Client: The site on the bacterial ribonuclease VapC mixes greasy and aromatic side chains with exposed aspartates. How does a nanobody cover the nonpolar surface while giving those charges partners to replace the water they lose?

The target is: MRQIFVDTSFWYAHAFAGDPHHQEAAAFLNHISATLVTSNFVFDELMTILRYDFGHHVAVKYGKHLRESKICTLIRLNADDEETAWSLFLKYGDQNFSFTDCTSFALMRRLGINEAAAFDGHFDAAGFIRLPEVPLRKNPR

The starting nanobody is: QLQLVESGGGLVQAGGSMRLSCAASRNIDRYHMGWHRQAPGKQRELVAKIKGVSTEYADSVKGRFTISRDNTKNTVYLQMNSLKVEDTAVYYCAAGYFSSYPSYWGQGTQVTVSS

This is the structural model for those sequences.
């Protein structure tokens, strides 16, 4: 069964209609036939930035959408995942990976997930396949 | 929604200096802020970005351009010194939570460097 990990940047683009990637995110979710996976660390990061950008009501509304979703599984990292994430964070001192990025990499490694829905370049840099693969014409590299 | 408004562009002689400003409609502390530019017929490229005390510059502008921010005014600046004709472009202010792409863009300000 095809599994795709969904990153904070993807959820944010989907939640914010003015985001340059909003239409890409919406189209991807409408047409994808895979099991979507995200994490409690991504959820934490997403709720924080949605609240700051759009207020409590928007964050709660979108958060309920994710928690109640039938197409996306919200997974809580276990202690071994967090230890792996810490090791990755120490190892990649010369990269701009956040700790949340490292928790995503750790979870993907454990579950054997090689594809990530994301709009930032950290998943590519970590050796994962970033989706959608359509060029990002509105964002400079 | 975050709004970004650039100002300070215009015409300048080669070797001259110019300072661009980008006013944000709200607090910018949590954003990666940056300047990008697009010359005619070319792709938009990153010029400089800033998050907290960390700054990054394109190789073509290192030593000539300085990005800075004033948190009390929610404003980001680009000080451009020793300007060259190849610096001619529309300069865009950008902001995002994610280091590799902005979510918010300004309308742009034209910078023209004459020889």
């Amino acid at each position: 069964m095809r599994q795709i990990f969904v990153d904070t940047s993807f959820w944010y683009a989907h939640a914010f209609a003015g985001d340059p990637h909003h239409q890409e995110a919406a189209a991807f979710l409408n047409h994808i036939s895979a099991t979507l996976v995200t994490s409690n660390f991504v959820f934490d990061e997403l709720m924080t930035i949605l609240r700051y950008d759009f207020g409590h009501h928007v964050a709660v509304k979108y958060g309920k959408h994710l928690r109640e979703s039938k197409i996306c599984t919200l997974i809580r990292l276990n202690a071994d995942d967090e230890e792996t994430a810490w090791s990755l964070f120490l190892k990649y001192g010369d990269q701009n990976f956040s700790f949340t990025d490292c928790t995503s990499f750790a979870l993907m490694r454990r579950l054997g997930i090689n594809e990530a829905a994301a709009f930032d370049g950290h998943f590519d840099a970590a050796g994962f396949i970033r989706l959608p693969e359509v060029p990002l014409r509105k964002n400079p590299r | 929604q975050l709004q970004l408004v650039e100002s300070g562009g215009g015409l300048v002689q080669a070797g001259g200096s110019m300072r661009l400003s980008c006013a944000a409609s709200r607090n910018i502390d949590r954003y990666h802020m940056g300047w990008h530019r697009q010359a005619p017929g070319k792709q938009r490229e990153l010029v400089a970005k800033i998050k907290g005390v960390s700054t990054e510059y394109a190789d073509s502008v290192k030593g000539r351009f300085t990005i800075s921010r004033d948190n009390t005014k929610n404003t980001v600046y680009l000080q451009m010194n020793s300007l060259k004709v190849e610096d001619t472009a529309v300069y865009y202010c950008a902001a995002g939570y994610f280091s590799s792409y902005p979510s918010y863009w300004g309308q742009g300000t034209q910078v023209t460097v004459s020889s």

Consultant: Every structure and outcome here is a computed prediction, with nothing measured in a lab. Numbering runs sequentially along each chain, without an antibody scheme. At the start, the binder's CDR1 loop meets target Tyr52 and Asp53, while CDR3 spreads across target Tyr12, Asp19, Ile49 and the stretch from Phe119 to His122. Each mutant is built on, and compared with, the best design so far: the incumbent.

Client: What does Pro102Phe do in CDR3?

Consultant: It scores far above the start and becomes the incumbent. Either residue only grazes target Pro20, and binder Ser100 stops packing against target Asp120, so the contacts don't explain the gain. Proline restricts the backbone, and replacing it may let the loop settle better.

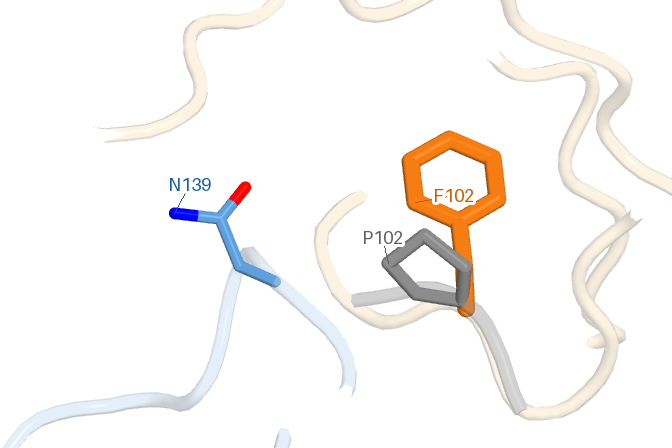
Pro102Phe near target Asn139, with the old side chain gray, the new one orange and the target's residues blue. Dashes in these pictures mark polar contacts in a single prediction; the discussion ignores those that don't recur across predictions.

Client: And Lys51Tyr, in CDR2?

Consultant: It scores about level with the incumbent and is not kept. Neither side chain holds a contact with the target. Elsewhere, binder Phe98 gains packing against target Asp120, while binder Trp105 loses it against target Pro140.

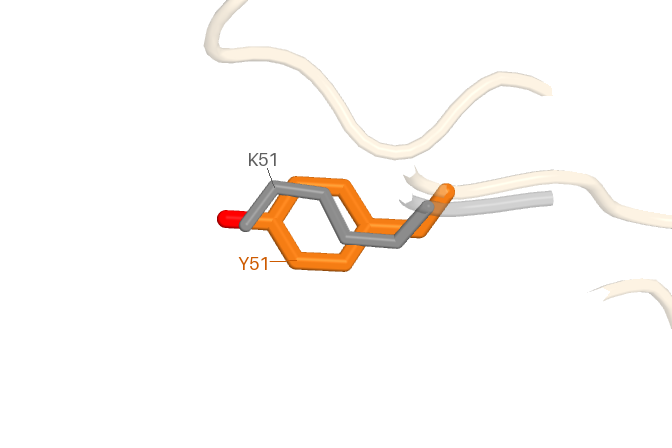
Lys51Tyr, with no target residue near enough to draw.

Client: What about His32Tyr together with Met33Val, in CDR1?

Consultant: The pair is expected to help, and both carry forward. Tyr32 brushes target Asn96, where histidine had no lasting contact, and position 33 stays out of the interface. In CDR3, Phe98 now rests against target Asp120 and Ser103 against target Tyr12. The benefit may be indirect, and neither mutation can take sole credit.

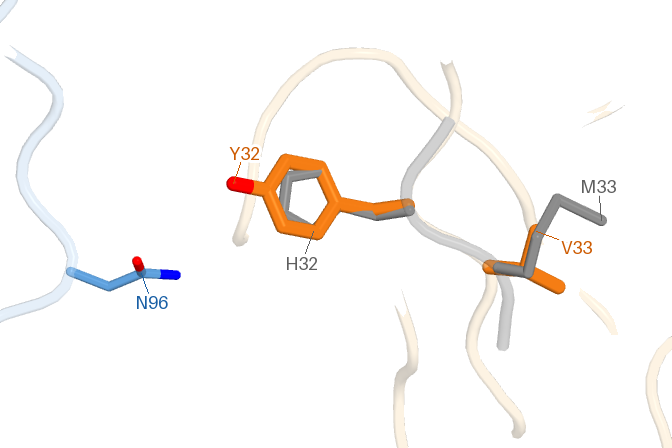
His32Tyr and Met33Val, with target Asn96.

Client: How does Glu56Asp fare?

Consultant: It makes no appreciable difference, so the incumbent stays. This shortens a CDR2 side chain while preserving its charge, and neither version engages the target.

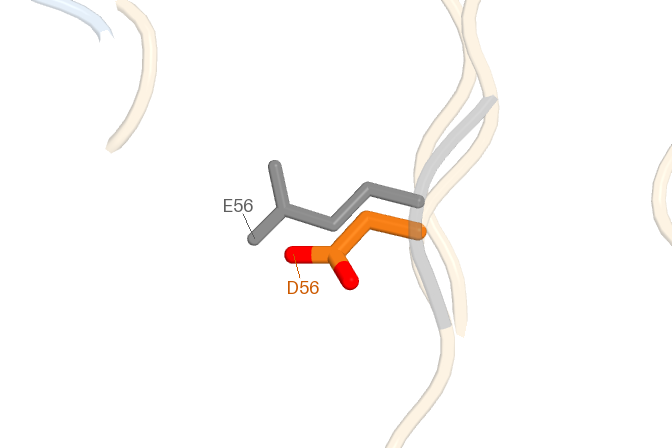
Glu56Asp, with no target residue within drawing range.

Client: Suppose CDR1 takes Arg30Trp.

Consultant: That is expected to hurt badly. Arg30 lies against target Tyr52, whereas tryptophan finds no stable contact. A long, flexible arginine can probably follow the face of that ring in a way that a rigid indole cannot.

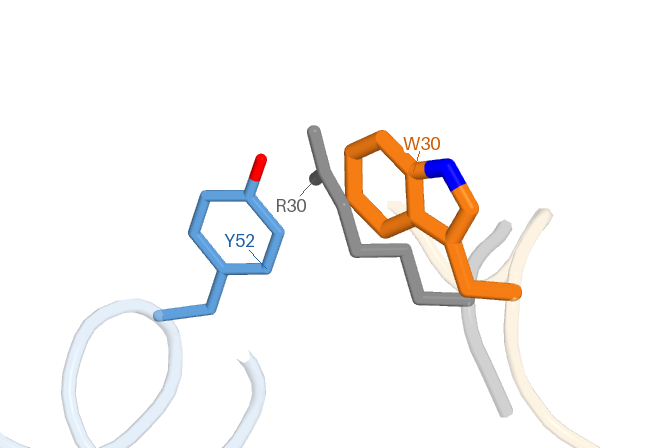
Arg30Trp beside target Tyr52.

Client: What happens with Val33Met and Ser103Pro?

Consultant: This mutant scores far below the incumbent. Position 33 still has no regular partner on the target. In CDR3, proline keeps serine's packing against target Tyr12 but loses its hydrogen bond to target Asp19. The missing hydroxyl and a stiffer backbone are plausible causes, though the return to methionine may contribute too.

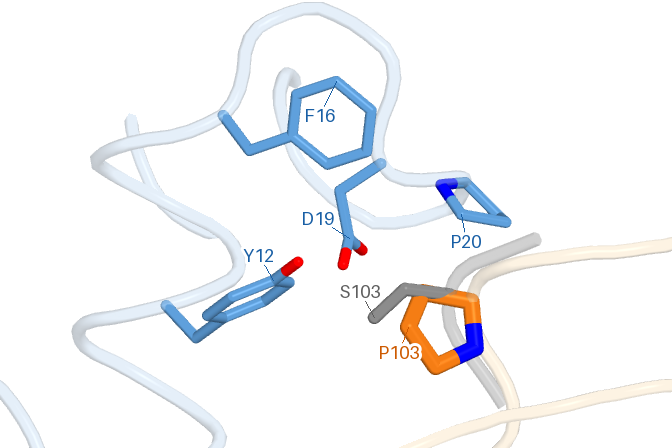
Ser103Pro among target Tyr12, Phe16, Asp19 and Pro20.

Client: And Asp29Gly?

Consultant: The result is roughly a tie, and Asp29 stays. This CDR1 position makes no consistent target contact with either residue. Binder Phe98 loses its packing against target Ile49, at no evident cost.

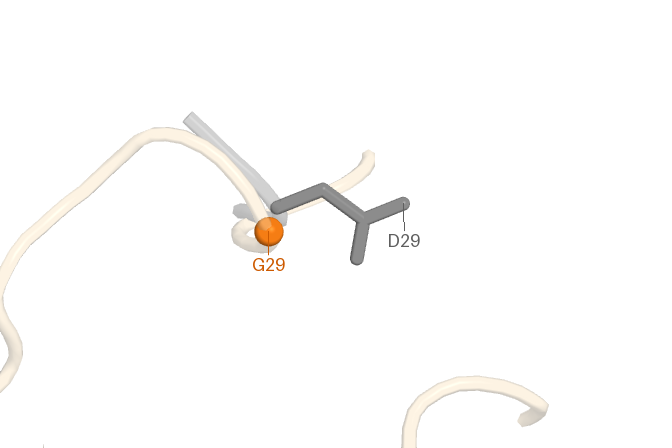
Asp29Gly, with no target residue close enough to show.

Client: How about Arg26Tyr with Tyr31His, both in CDR1?

Consultant: Together they are expected to hurt. Arg26 only skims target Tyr52 and Asp53 in the incumbent, and its replacement hydrogen-bonds to that aspartate. His31, however, gives up the bond that Tyr31 makes to the same residue. Binder Tyr104 also gains packing against target Tyr12. Moving the hydrogen bond may be a poor trade, but the two effects aren't separated.

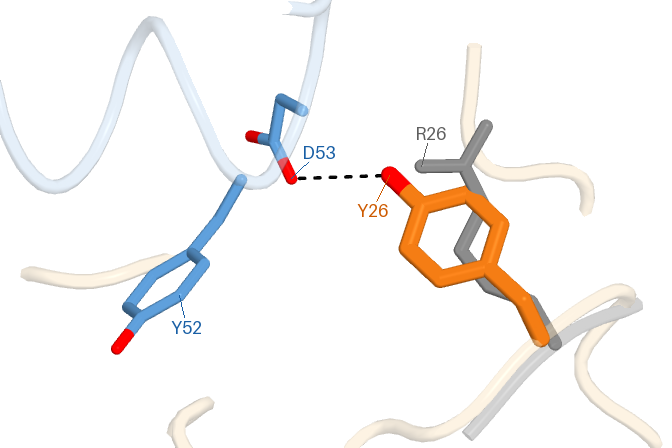
Arg26Tyr beside target Tyr52 and Asp53.

Client: What comes of Phe98Asn, in CDR3?

Consultant: It scores far below the incumbent. The phenyl ring nestles among target Thr8, Ser9, Tyr12, Ile49 and Asp120. With asparagine, the binder cannot be placed reliably, so its new contacts are unknown. A small polar amide presumably cannot fill the ring's place.

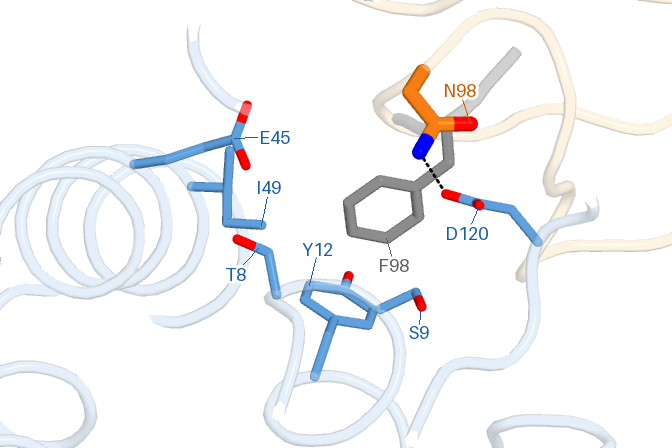
Phe98Asn amid target Thr8, Ser9, Tyr12, Glu45, Ile49 and Asp120.

Client: And next door, Tyr97His?

Consultant: This one scores above the incumbent and replaces it. Like tyrosine, histidine sits against target Tyr12, Ile49 and Asp53 and hydrogen-bonds to the aspartate. Binder Arg26 gains packing against target Tyr52. The smaller polar ring may fit more comfortably, though its unchanged contacts leave the reason open.

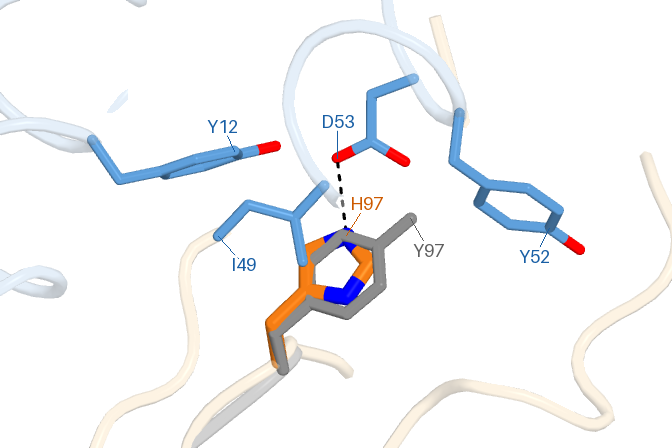
Tyr97His with target Tyr12, Ile49, Tyr52 and Asp53.

Client: What does Ser100Thr do?

Consultant: It is expected neither to help nor to hurt, so serine remains. Threonine preserves this CDR3 position's hydrogen bonds to target Asp120 and the backbone of target Gly121, as suits a residue that also carries a hydroxyl. Binder Arg26 loses its packing against target Tyr52.

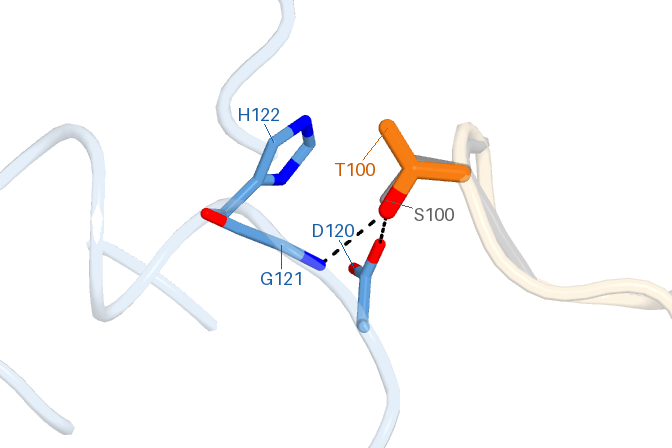
Ser100Thr beside target Asp120, Gly121 and His122.

Client: How does Phe98Ser compare?

Consultant: It scores below the incumbent. Serine touches and hydrogen-bonds to target Asp120 but abandons target Thr8, Ser9, Tyr12 and Ile49. Binder Ser100 loses its bonds to that aspartate, while binder Tyr101 gains packing there and binder Arg26 bonds to the backbone of target Asp53. These additions apparently fail to repay the loss of the ring.

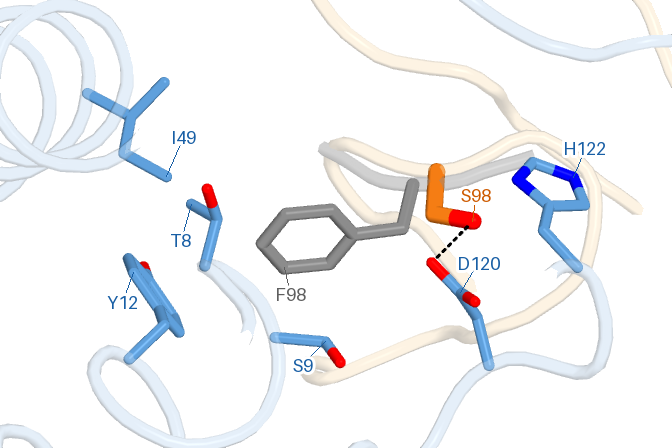
Phe98Ser with target Thr8, Ser9, Tyr12, Ile49, Asp120 and His122.

Client: What about Phe102Pro?

Consultant: Restoring proline is expected to hurt. Contact with target Pro20 stays marginal, but the backbone of binder Ser100 loses its hydrogen bond to target Asp120, and binder Tyr101 loses its bond to the backbone of target His21. That fits the idea that position 102 acts through the shape of CDR3.

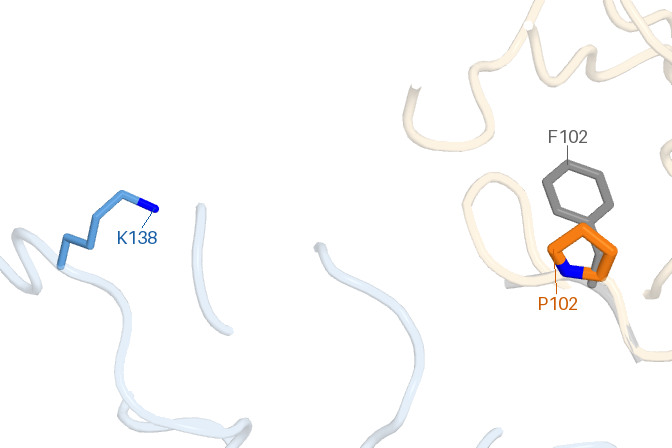
Phe102Pro near target Lys138.

Client: And Tyr31Ala?

Consultant: The mutant falls below the incumbent. Tyr31 leans on target Tyr52 and hydrogen-bonds to target Asp53, and alanine does neither. Binder Arg26 and Arg30 also lose their hold on target Tyr52, suggesting that the Tyr31 ring helps organize CDR1.

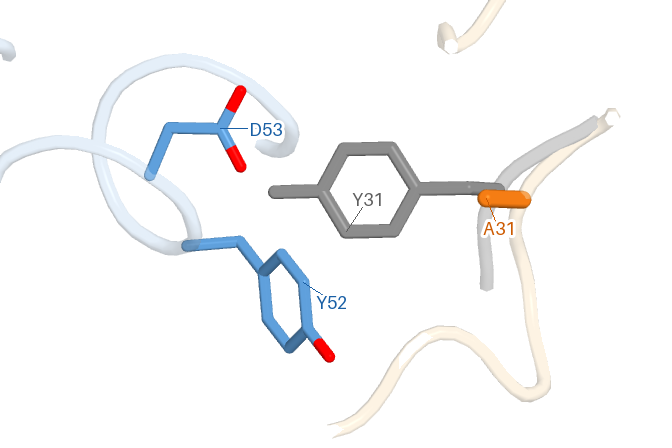
Tyr31Ala beside target Tyr52 and Asp53.

Client: Suppose CDR3 takes Ser99Leu and Tyr104Glu.

Consultant: That combination is expected to hurt severely. In the incumbent, Ser99 hydrogen-bonds to target His122, while Tyr104 bonds to target Tyr12 and rests on target Phe16. The mutant has no trustworthy modelled arrangement. Leucine may crowd a tight spot, and glutamate puts negative charge near an acidic surface, but either or both could be responsible.

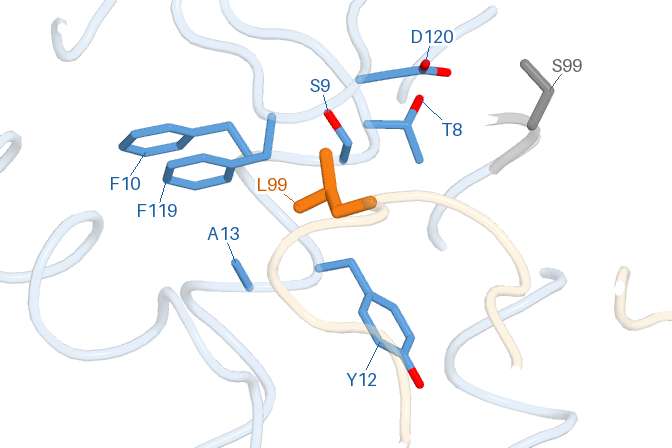
Ser99Leu, overlaid on the incumbent's pose, with target residues including Ser9, Tyr12, Phe119 and Asp120.

Client: What is the effect of Ser100Asn?

Consultant: It scores about even with the incumbent and is set aside. Serine's hydrogen bonds to target Asp120 and Gly121 give way to glancing contacts along target Phe119 to His122. The contacts don't explain the tie, although it suggests that those bonds are dispensable.

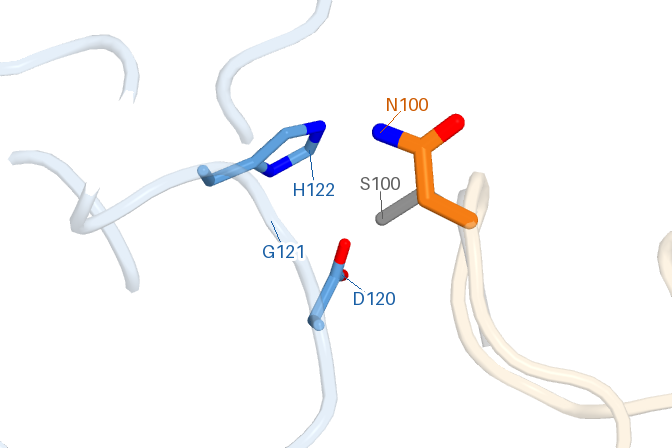
Ser100Asn beside target Asp120, Gly121 and His122.

Client: How do Phe98Lys and Phe102Trp fare together?

Consultant: They score far below the incumbent. Lys98 forms salt bridges with target Asp7, Glu45 and Asp101, but of the ring's packing partners it keeps only target Asp120. Trp102, like phenylalanine, just grazes target Pro20. Binder Ser100 and Tyr101 lose hydrogen bonding, and binder Arg26 loses packing. The salt bridges may not repay stripping water from the charges, though tryptophan's share of the damage is unknown.

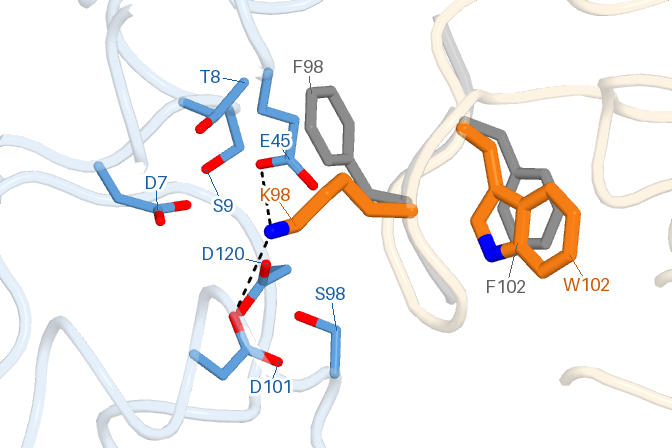
Phe98Lys and Phe102Trp, with target residues including Asp7, Glu45, Asp101 and Asp120.

Client: And Phe98Ile?

Consultant: Isoleucine is expected to hurt a great deal. It still touches target Thr8 and Ser9 but misses Tyr12, Ile49 and Asp120. Binder His97 shifts from target Tyr12 to Tyr52, where binder Arg26 loses packing, and binder Ser100 replaces Ser99 as the partner of target His122. Being greasy seems insufficient here without the reach and flatness of a ring.

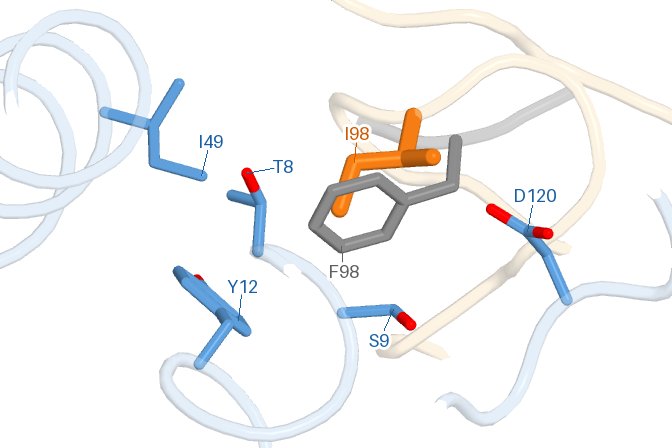
Phe98Ile among target Thr8, Ser9, Tyr12, Ile49 and Asp120.

Client: Which design comes out best overall?

Consultant: The one carrying His32Tyr, Met33Val, Tyr97His and Pro102Phe. It scores far above the start, and its interface is predicted with confidence.

Its sequence is: QLQLVESGGGLVQAGGSMRLSCAASRNIDRYYVGWHRQAPGKQRELVAKIKGVSTEYADSVKGRFTISRDNTKNTVYLQMNSLKVEDTAVYYCAAGHFSSYFSYWGQGTQVTVSS

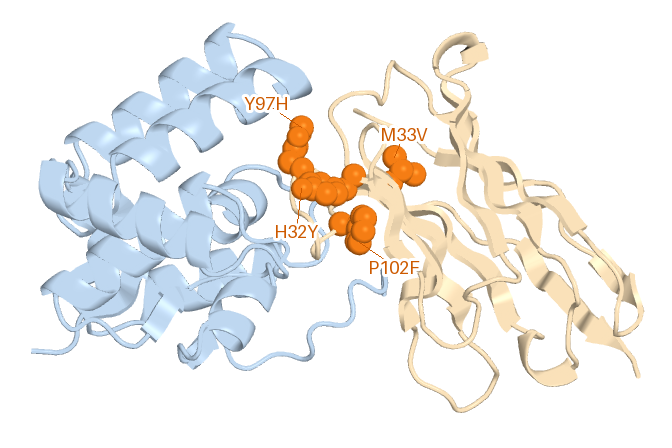
The whole final complex, with the target pale blue, the binder pale orange and side chains that differ from the start as orange spheres.

Client: So what does this target want from a binder?

Consultant: The predictions favor rings on its nonpolar patches and neutral hydrogen-bond donors at its aspartates. The clearest preference is for binder Phe98, against target Thr8, Ser9, Tyr12, Ile49 and Asp120. Beside it, histidine is favored over tyrosine at 97, facing target Asp53. In CDR1, Tyr31 bonds to that same aspartate and joins Arg26 and Arg30 around target Tyr52.

Along CDR3, Ser99 bonds to target His122, Tyr101 and Ser103 to target Asp19, and Tyr104 to target Tyr12, though no mutant isolates their contributions. Phenylalanine is favored over proline at 102 despite scant contact, and Tyr32 with Val33 is favored as a pair. Binder positions 29, 51, 56 and 100 tolerate the replacements tried.

The predictions argue against small polar or branched side chains at 98, tryptophan at 30 and alanine at 31. Paired mutants add less certain warnings against lysine at 98, leucine at 99, proline at 103 and glutamate at 104. Above all, they favor keeping aromatic packing over trading it for new polar contacts.